Sequence variants of a nanobody designed against a bacterial periplasmic or secreted lipoprotein

The target is a bacterial periplasmic or secreted lipoprotein, or possibly one domain of it: MGTIPVLKPSEVSAILERLGFAVTRQRGSHKQFRHPDGRGTTVPFHKGRDISPILLRQIAHDISMNIEDFLSHKK

The starting nanobody, numbered sequentially like the target, is: QVQLQESGGGLVEAGGSLRLSCLGSGLISSLAGVGWFRQAPGKEREFVASIITRNGFTNYADSVKGRFTISRDNAKNTVYLQMSSLKPEDTAVYYCAGVDSDGFNVWGQGTQVTVSS

Modelled complex:
């Protein structure tokens, strides 16, 4: 399965929290996620808009993970 | 800015237990997350455990799963690391670290844990 899904912002947030990232400052429609080890990323929470595969790859890259490992924490 | 102070380190025999405490100078509940890290001589600092303030989710390094437990007591403004089944390779300086609501990291000064064989 090489296909990268479209996920809701809430699903991406749940993955990040399972990986130890906590929601910190929100700026407009974007929430910042930070890990105590200094890694961080940002997730948009726009009304009615899901997170594209391109953005999912960027989020995984921001936290130094490959996309497959990132998605393995989806429940 | 919240400052973090570790305590509870010391010398313990292999197989033993130790509880580390991390006390905040301000409310620890104001930090978005709190974690424990460790650094052995000649090695890079490594993640041990974390707890997210909002929902209490915990995360552990594979090397400590099943042996260490992170918890918090908001009434005592303290995050704990309960360590059991300690091994000589757990010997390190243990740091408490957090991330504040603005996204900045805060670190304690560390407490030494030495596990003797």
């Amino acid at each position: 399965m090489g296909t990268i899904p479209v996920l809701k912002p809430s699903e991406v947030s749940a993955i990040l929290e399972r990986l130890g990232f906590a929601v910190t400052r929100q700026r407009g429609s974007h929430k910042q996620f930070r890990h105590p080890d200094g890694r961080g990323t940002t997730v948009p929470f726009h009304k009615g808009r899901d997170i594209s595969p391109i953005l999912l790859r960027q989020i995984a890259h921001d936290i130094s993970m490959n996309i497959e490992d990132f998605l393995s924490h989806k429940k | 800015q919240v400052q973090l102070q570790e305590s509870g380190g010391g010398l313990v025999e292999a197989g033993g237990s130790l509880r580390l405490s991390c006390l905040g100078s301000g409310l620890i509940s104001s930090l978005a997350g709190v974690g424990w890290f460790r650094q052995a001589p000649g090695k890079e600092r490594e993640f041990v455990a974390s707890i997210i303030t909002r929902n209490g989710f915990t995360n552990y390094a594979d090397s400590v799963k099943g042996r260490f437990t992170i918890s918090r007591d908001n009434a005592k403004n303290t995050v704990y690391l309960q360590m059991s089944s300690l091994k000589p390779e757990d010997t390190a300086v243990y740091y408490c670290a957090g991330v504040d609501s603005d996204g900045f990291n805060v670190w304690g000064q560390g407490t030494q844990v030495t596990v003797s064989s």

All structures and outcomes here come from computed predictions of the interface, not from measurements.

The first variant, p.Gly33Glu/p.Arg54His, is predicted to bind worse than the starting nanobody, which remains the baseline. The mutations add an acid to CDR1 and remove a positive charge from CDR2. Neither design is placed reliably on the target, so contacts cannot explain the difference.

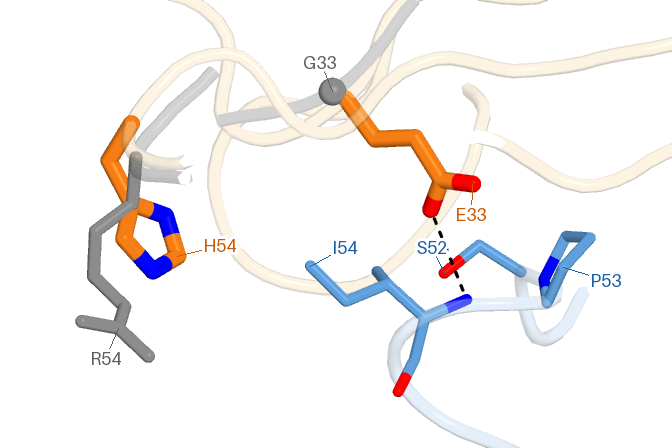
p.Gly33Glu/p.Arg54His, with the old binder overlaid on the new pose, old side chains gray, new ones orange and target Ser52, Pro53 and Ile54 blue. Here and below, any dashes link polar atoms that lie close in one sampled model; some don't hold up in repeat predictions, and the text doesn't count them.

The CDR3 variant p.Ala97Asp/p.Asn105Gln is disfavored by the calculation. It puts a charge at the base of the loop and lengthens an amide side chain, but the binding mode is still too uncertain to interpret.

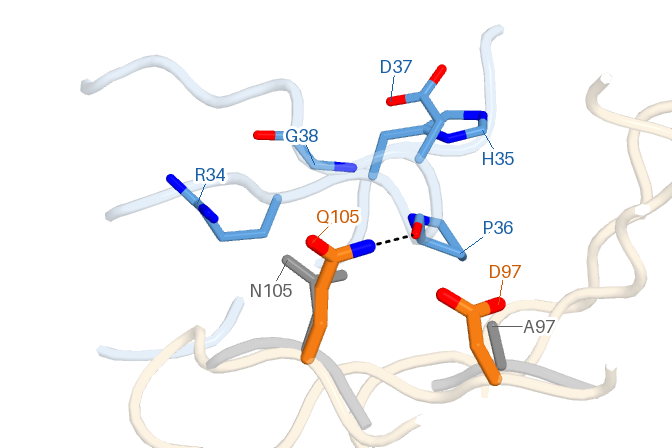
p.Ala97Asp/p.Asn105Gln with target residues Arg34 to Gly38.

With p.Ala32Met/p.Ala97Ile, the nanobody is predicted to bind worse. Larger hydrophobic side chains in CDR1 and CDR3 do not yield a dependable model of the complex, and both alanines are kept.

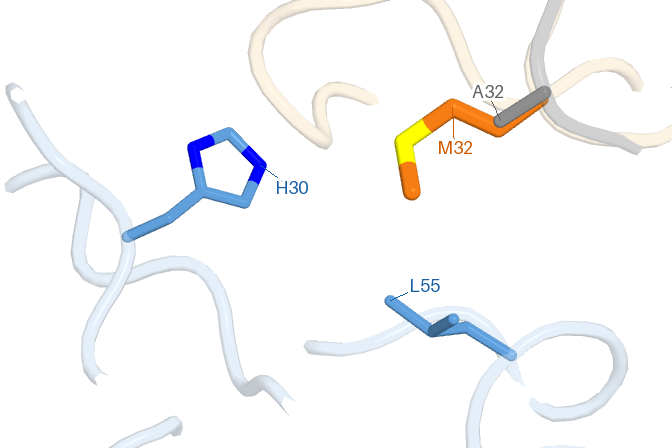
p.Ala32Met with target His30 and Leu55, the old binder superposed on the new pose.

The mutation p.Ser101Asp leaves predicted binding about the same and is not adopted. With or without this extra acid in CDR3, the nanobody's placement is unresolved.

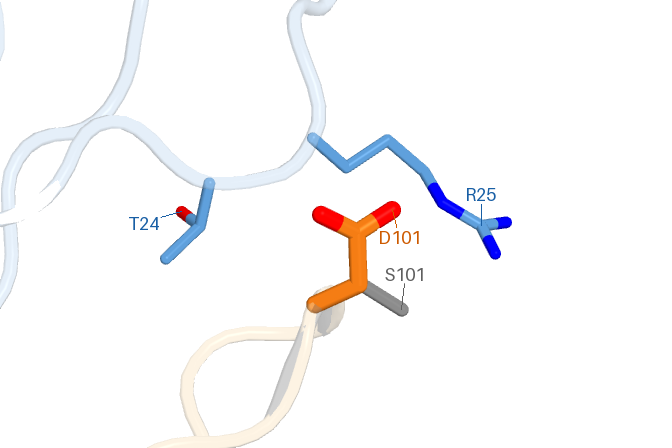
p.Ser101Asp with target Thr24 and Arg25.

The calculation disfavors p.Val99Pro in the starting sequence. Proline restricts the CDR3 backbone, but there are no trustworthy contacts from which to judge its effect.

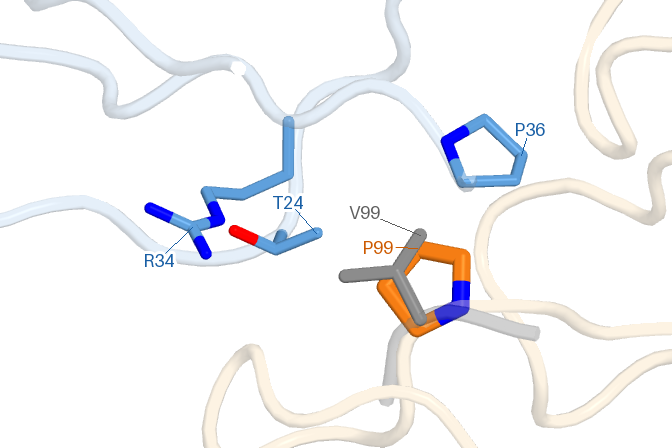
p.Val99Pro with target Thr24, Arg34 and Pro36.

The variant p.Asp100Asn/p.Asn105Ser is predicted to bind better and becomes the baseline. A defined interface now emerges, in which binder Ser105 hydrogen-bonds to the backbone of target Pro36 and binder Asn100 grazes target Thr24. A short hydroxyl side chain may suit a close approach to this target loop, and losing a negative charge may also help. The two CDR3 mutations arrive together, so neither can take sole credit.

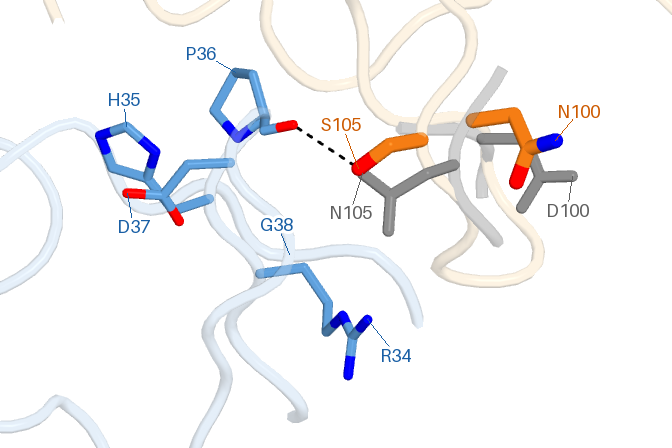
p.Asp100Asn/p.Asn105Ser with target residues Arg34 to Gly38.

In CDR1, p.Gly33Val is favored by the calculation and is carried forward. Glycine makes only marginal contact with target Ala22 and Pro36, whereas valine rests against both. Filling the space beside these nonpolar residues probably accounts for the gain, even though binder Asn59 loses its packing against target Arg18 and Leu19.

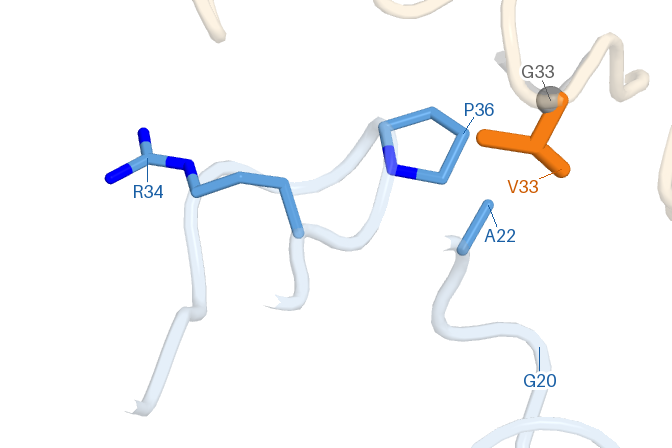
p.Gly33Val with target Gly20, Ala22, Arg34 and Pro36.

The pair p.Asn100Val/p.Ser101Thr is predicted to bind worse and is set aside. Before and after, binder position 100 only skims target Thr24, and position 101 skims target Thr24 and Arg25. Binder Asn59 even regains contact with target Leu19, so the contacts leave the decline unexplained.

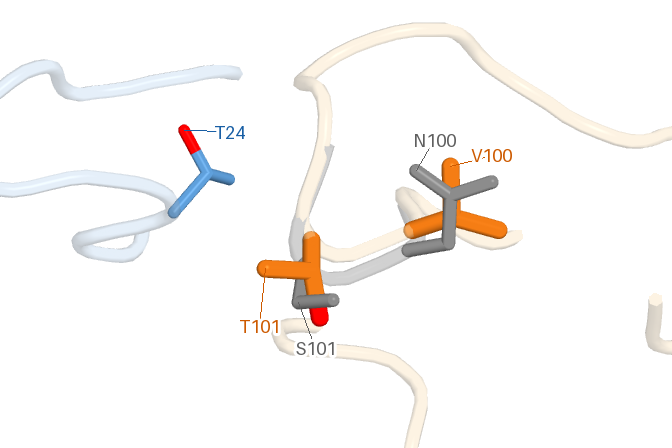
p.Asn100Val/p.Ser101Thr with target Thr24.

The mutation p.Ser105Asp is strongly disfavored by the calculation. Serine's hydrogen bond to the backbone of target Pro36 gives way to a complex that cannot be modelled with confidence. A proline backbone offers only a carbonyl acceptor, so a likely reason is that aspartate puts a charged acceptor where a donor is needed.

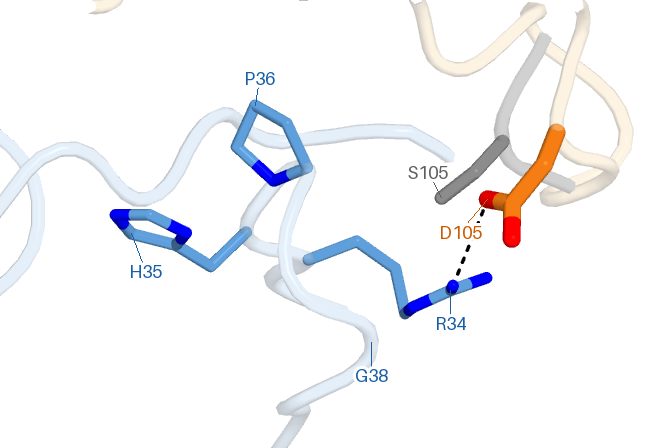
p.Ser105Asp with target Arg34, His35, Pro36 and Gly38.

With p.Val33Leu, predicted binding is far worse. Valine fits against target Ala22 and Pro36, while the leucine variant has no reliable placement. Since valine also outperforms glycine, the site appears to suit a compact hydrophobic group, with little room for a longer one.

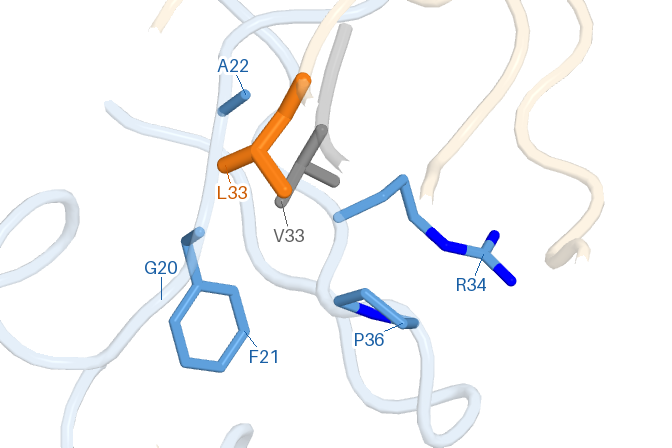
p.Val33Leu with target Gly20, Phe21, Ala22, Arg34 and Pro36.

The CDR2 mutation p.Asn55Lys is predicted to bind worse. Asparagine hydrogen-bonds to Glu17 on a target helix, and lysine instead lies along that glutamate and forms a salt bridge with it. The charges are complementary, but the pairing may not repay the cost of desolvating and ordering a long, flexible side chain. Asparagine stays.

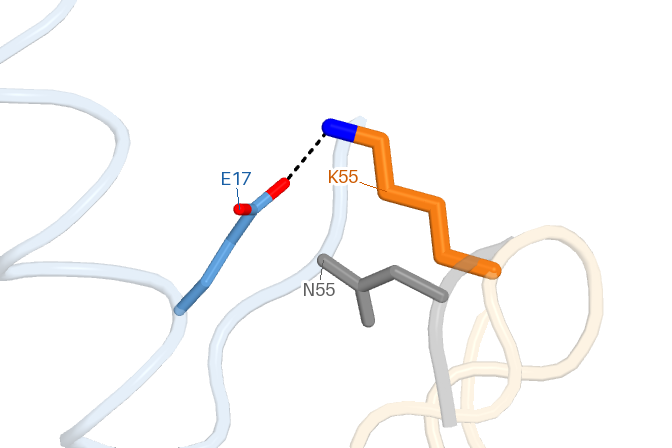
p.Asn55Lys with target Glu17.

The calculation strongly disfavors p.Asp102Tyr/p.Ser105Phe. In the baseline, binder Asp102 forms a salt bridge with target Arg25, and binder Ser105 bonds to the backbone of target Pro36. The aromatic replacements remove the charge and the hydroxyl responsible, and the binding mode becomes uncertain. Either loss, or the added bulk, could be the cause.

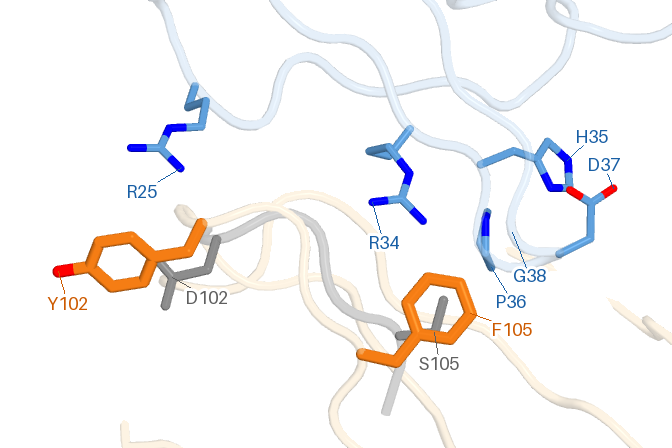
p.Asp102Tyr/p.Ser105Phe with target Arg25 and Arg34 to Gly38.

Made on the current baseline, p.Val99Pro is predicted to bind better and is retained. Valine lies against target Thr24, Arg34 and Pro36. Proline keeps the Thr24 and Arg34 contacts, and binder Ala32 newly settles against target Ala22. The same mutation is disfavored in the starting sequence, which suggests that stiffening CDR3 helps only once other residues establish a compatible binding mode.

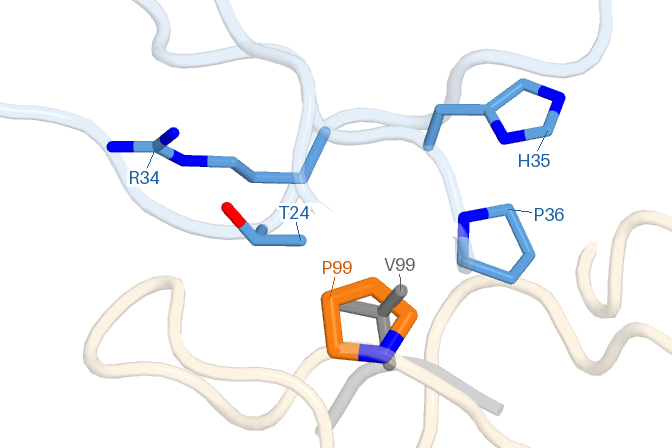
p.Val99Pro with target Thr24, Arg34, His35 and Pro36.

The variant p.Phe57Ile/p.Ser101Ala is favored by the calculation and replaces the baseline. At binder position 57 in CDR2, phenylalanine hardly reaches target Glu17, whereas isoleucine sits against it. Binder Ala101, like serine, stays at the fringe of target Thr24 and Arg25. A closer fit of the branched side chain to the glutamate is a plausible explanation, although neither mutation is tested alone.

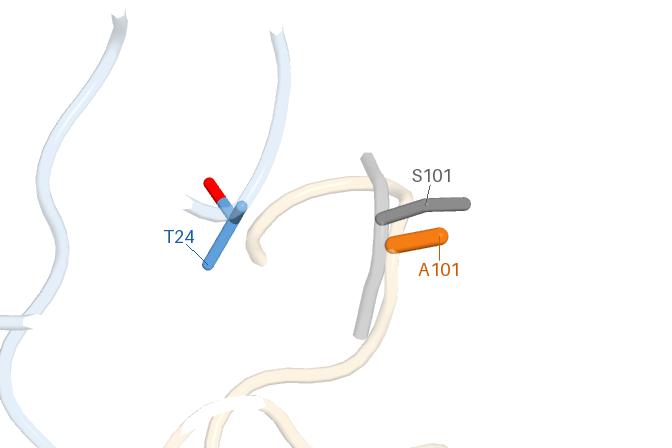
p.Ser101Ala with target Thr24.

Predicted binding improves with p.Asn59Val/p.Asn100Gln, and both mutations are kept. Binder position 59 trades a hydrogen bond to the backbone of target Leu19 for packing against target Arg18, whose aliphatic stem could suit valine. Binder Gln100 still only brushes target Thr24. Elsewhere, framework Phe37 gains contact with target His35, and the salt bridge from binder Asp102 to target Arg25 disappears. The added packing may outweigh the lost polar contacts, but each mutation's share is unknown.

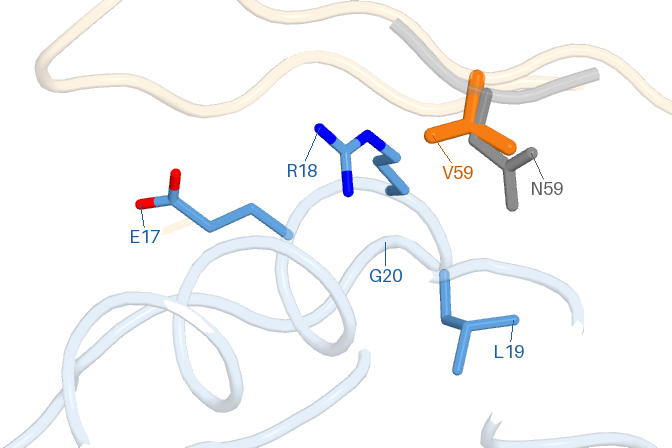
p.Asn59Val with target residues Glu17 to Gly20.

The variant p.Asn55Thr/p.Ser105Arg is predicted to bind far worse. Binder position 55 loses its hydrogen bond to target Glu17 and finds no consistent partner. Binder Arg105 bonds to the backbone of target Pro36 and Asp37 and lies against Asp37 and Gly38. However, binder Phe37 and Pro99 lose their packing with target His35, as does binder Val59 with target Arg18. The long arginine may gain local contacts by displacing the wider interface, though the threonine could also contribute.

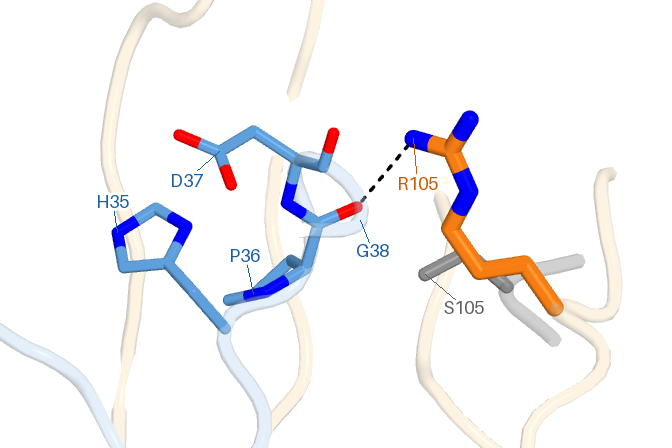
p.Ser105Arg with target residues His35 to Gly38.

The single mutation p.Ser105Met is disfavored by the calculation. Methionine replaces the hydrogen bond to target Pro36 with packing against Pro36 and Gly38, and the backbone of binder Gly103 gains a hydrogen bond to target Arg34. As in the preceding variant, binder Phe37 and Pro99 part from target His35, and binder Val59 from target Arg18. This supports the idea that a long side chain at position 105 shifts the nanobody on the target.

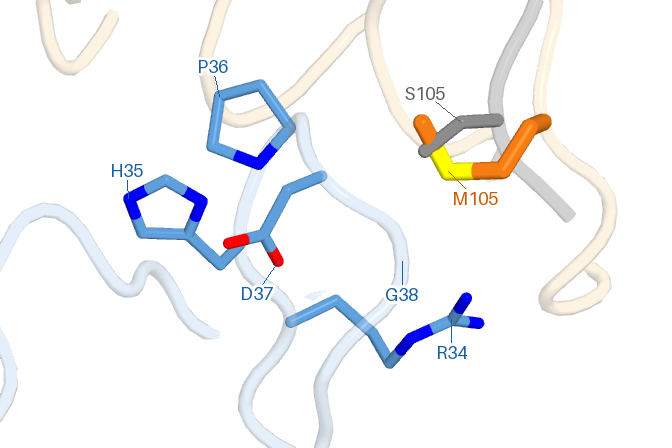
p.Ser105Met with target residues Arg34 to Gly38.

With p.Gly103Val, the nanobody is predicted to bind far worse. The glycine has only slight contact with target Arg34, yet replacing it leaves no well-defined complex. That contact does little to explain the loss; CDR3 may need the clearance or the backbone angles that glycine allows.

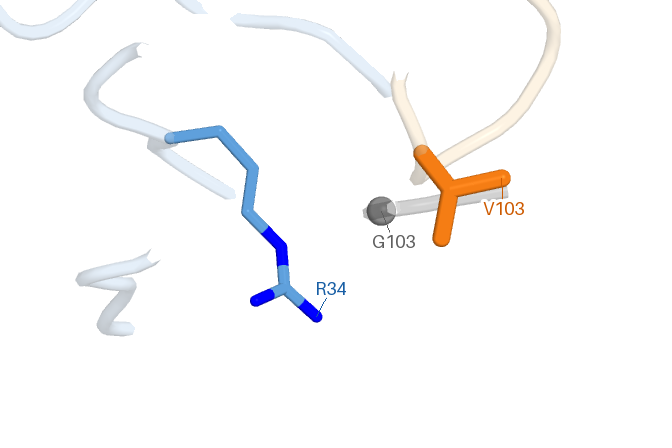
p.Gly103Val with target Arg34.

The pair p.Gly35Gln/p.Asn55Met is strongly disfavored by the calculation. In the baseline, binder Gly35 lies just within reach of target Pro36, and binder Asn55 hydrogen-bonds to target Glu17. The variant cannot be positioned reliably. Glutamine may crowd the proline and methionine lacks a donor for the glutamate, but these effects are not separated.

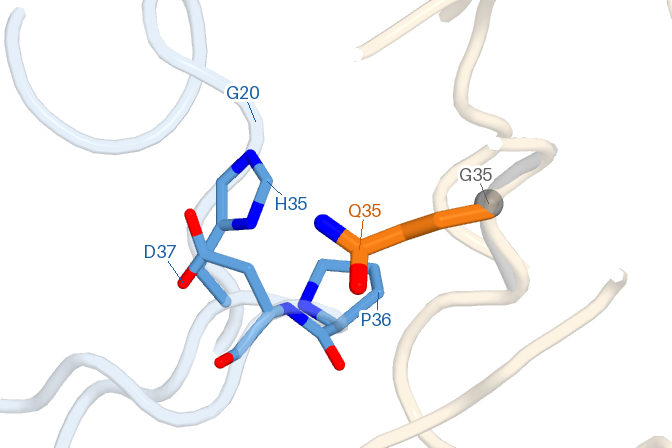
p.Gly35Gln with target Gly20, His35, Pro36 and Asp37, the variant superposed on the earlier design's pose.

The best design overall is the baseline carrying p.Gly33Val/p.Phe57Ile/p.Asn59Val/p.Val99Pro/p.Asp100Gln/p.Ser101Ala/p.Asn105Ser. It has a confidently modelled interface and is predicted to bind far better than the starting nanobody. Its sequence is: QVQLQESGGGLVEAGGSLRLSCLGSGLISSLAVVGWFRQAPGKEREFVASIITRNGITVYADSVKGRFTISRDNAKNTVYLQMSSLKPEDTAVYYCAGPQADGFSVWGQGTQVTVSS

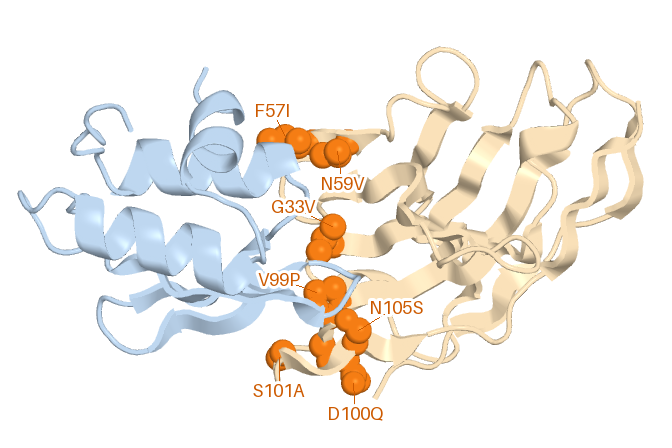
The final complex, with the target pale blue, the binder pale orange and side chains that differ from the start as orange spheres.

The predictions favor a binder that covers target Ala22, Thr24 and the stretch from Arg34 to Asp37 with closely fitting nonpolar side chains. In the final model, binder Ala32 meets target Ala22 and Thr24, binder Val33 spans target Ala22 and Pro36, and binder Pro99 rests on target Thr24, Arg34, His35 and Pro36. From the nanobody framework, Phe37 covers target His35 to Asp37, and Phe47 adjoins target His35. Along the target helix, branched aliphatic residues are favored, with binder Ile52 and Ile57 against target Glu17 and binder Val59 against target Arg18. The preferred polar contacts come from short, neutral donors: binder Asn55 to target Glu17, and binder Ser105 to the backbone of target Pro36.

The predictions argue against charge or bulk at binder position 105, leucine in place of Val33 and lysine in place of Asn55. They favor keeping binder Gly103 and, less certainly, Gly35. Binder positions 100 and 101 remain peripheral. A new salt bridge or extra local packing does not ensure better predicted binding, and each mutation is best judged by how the whole interface accommodates it.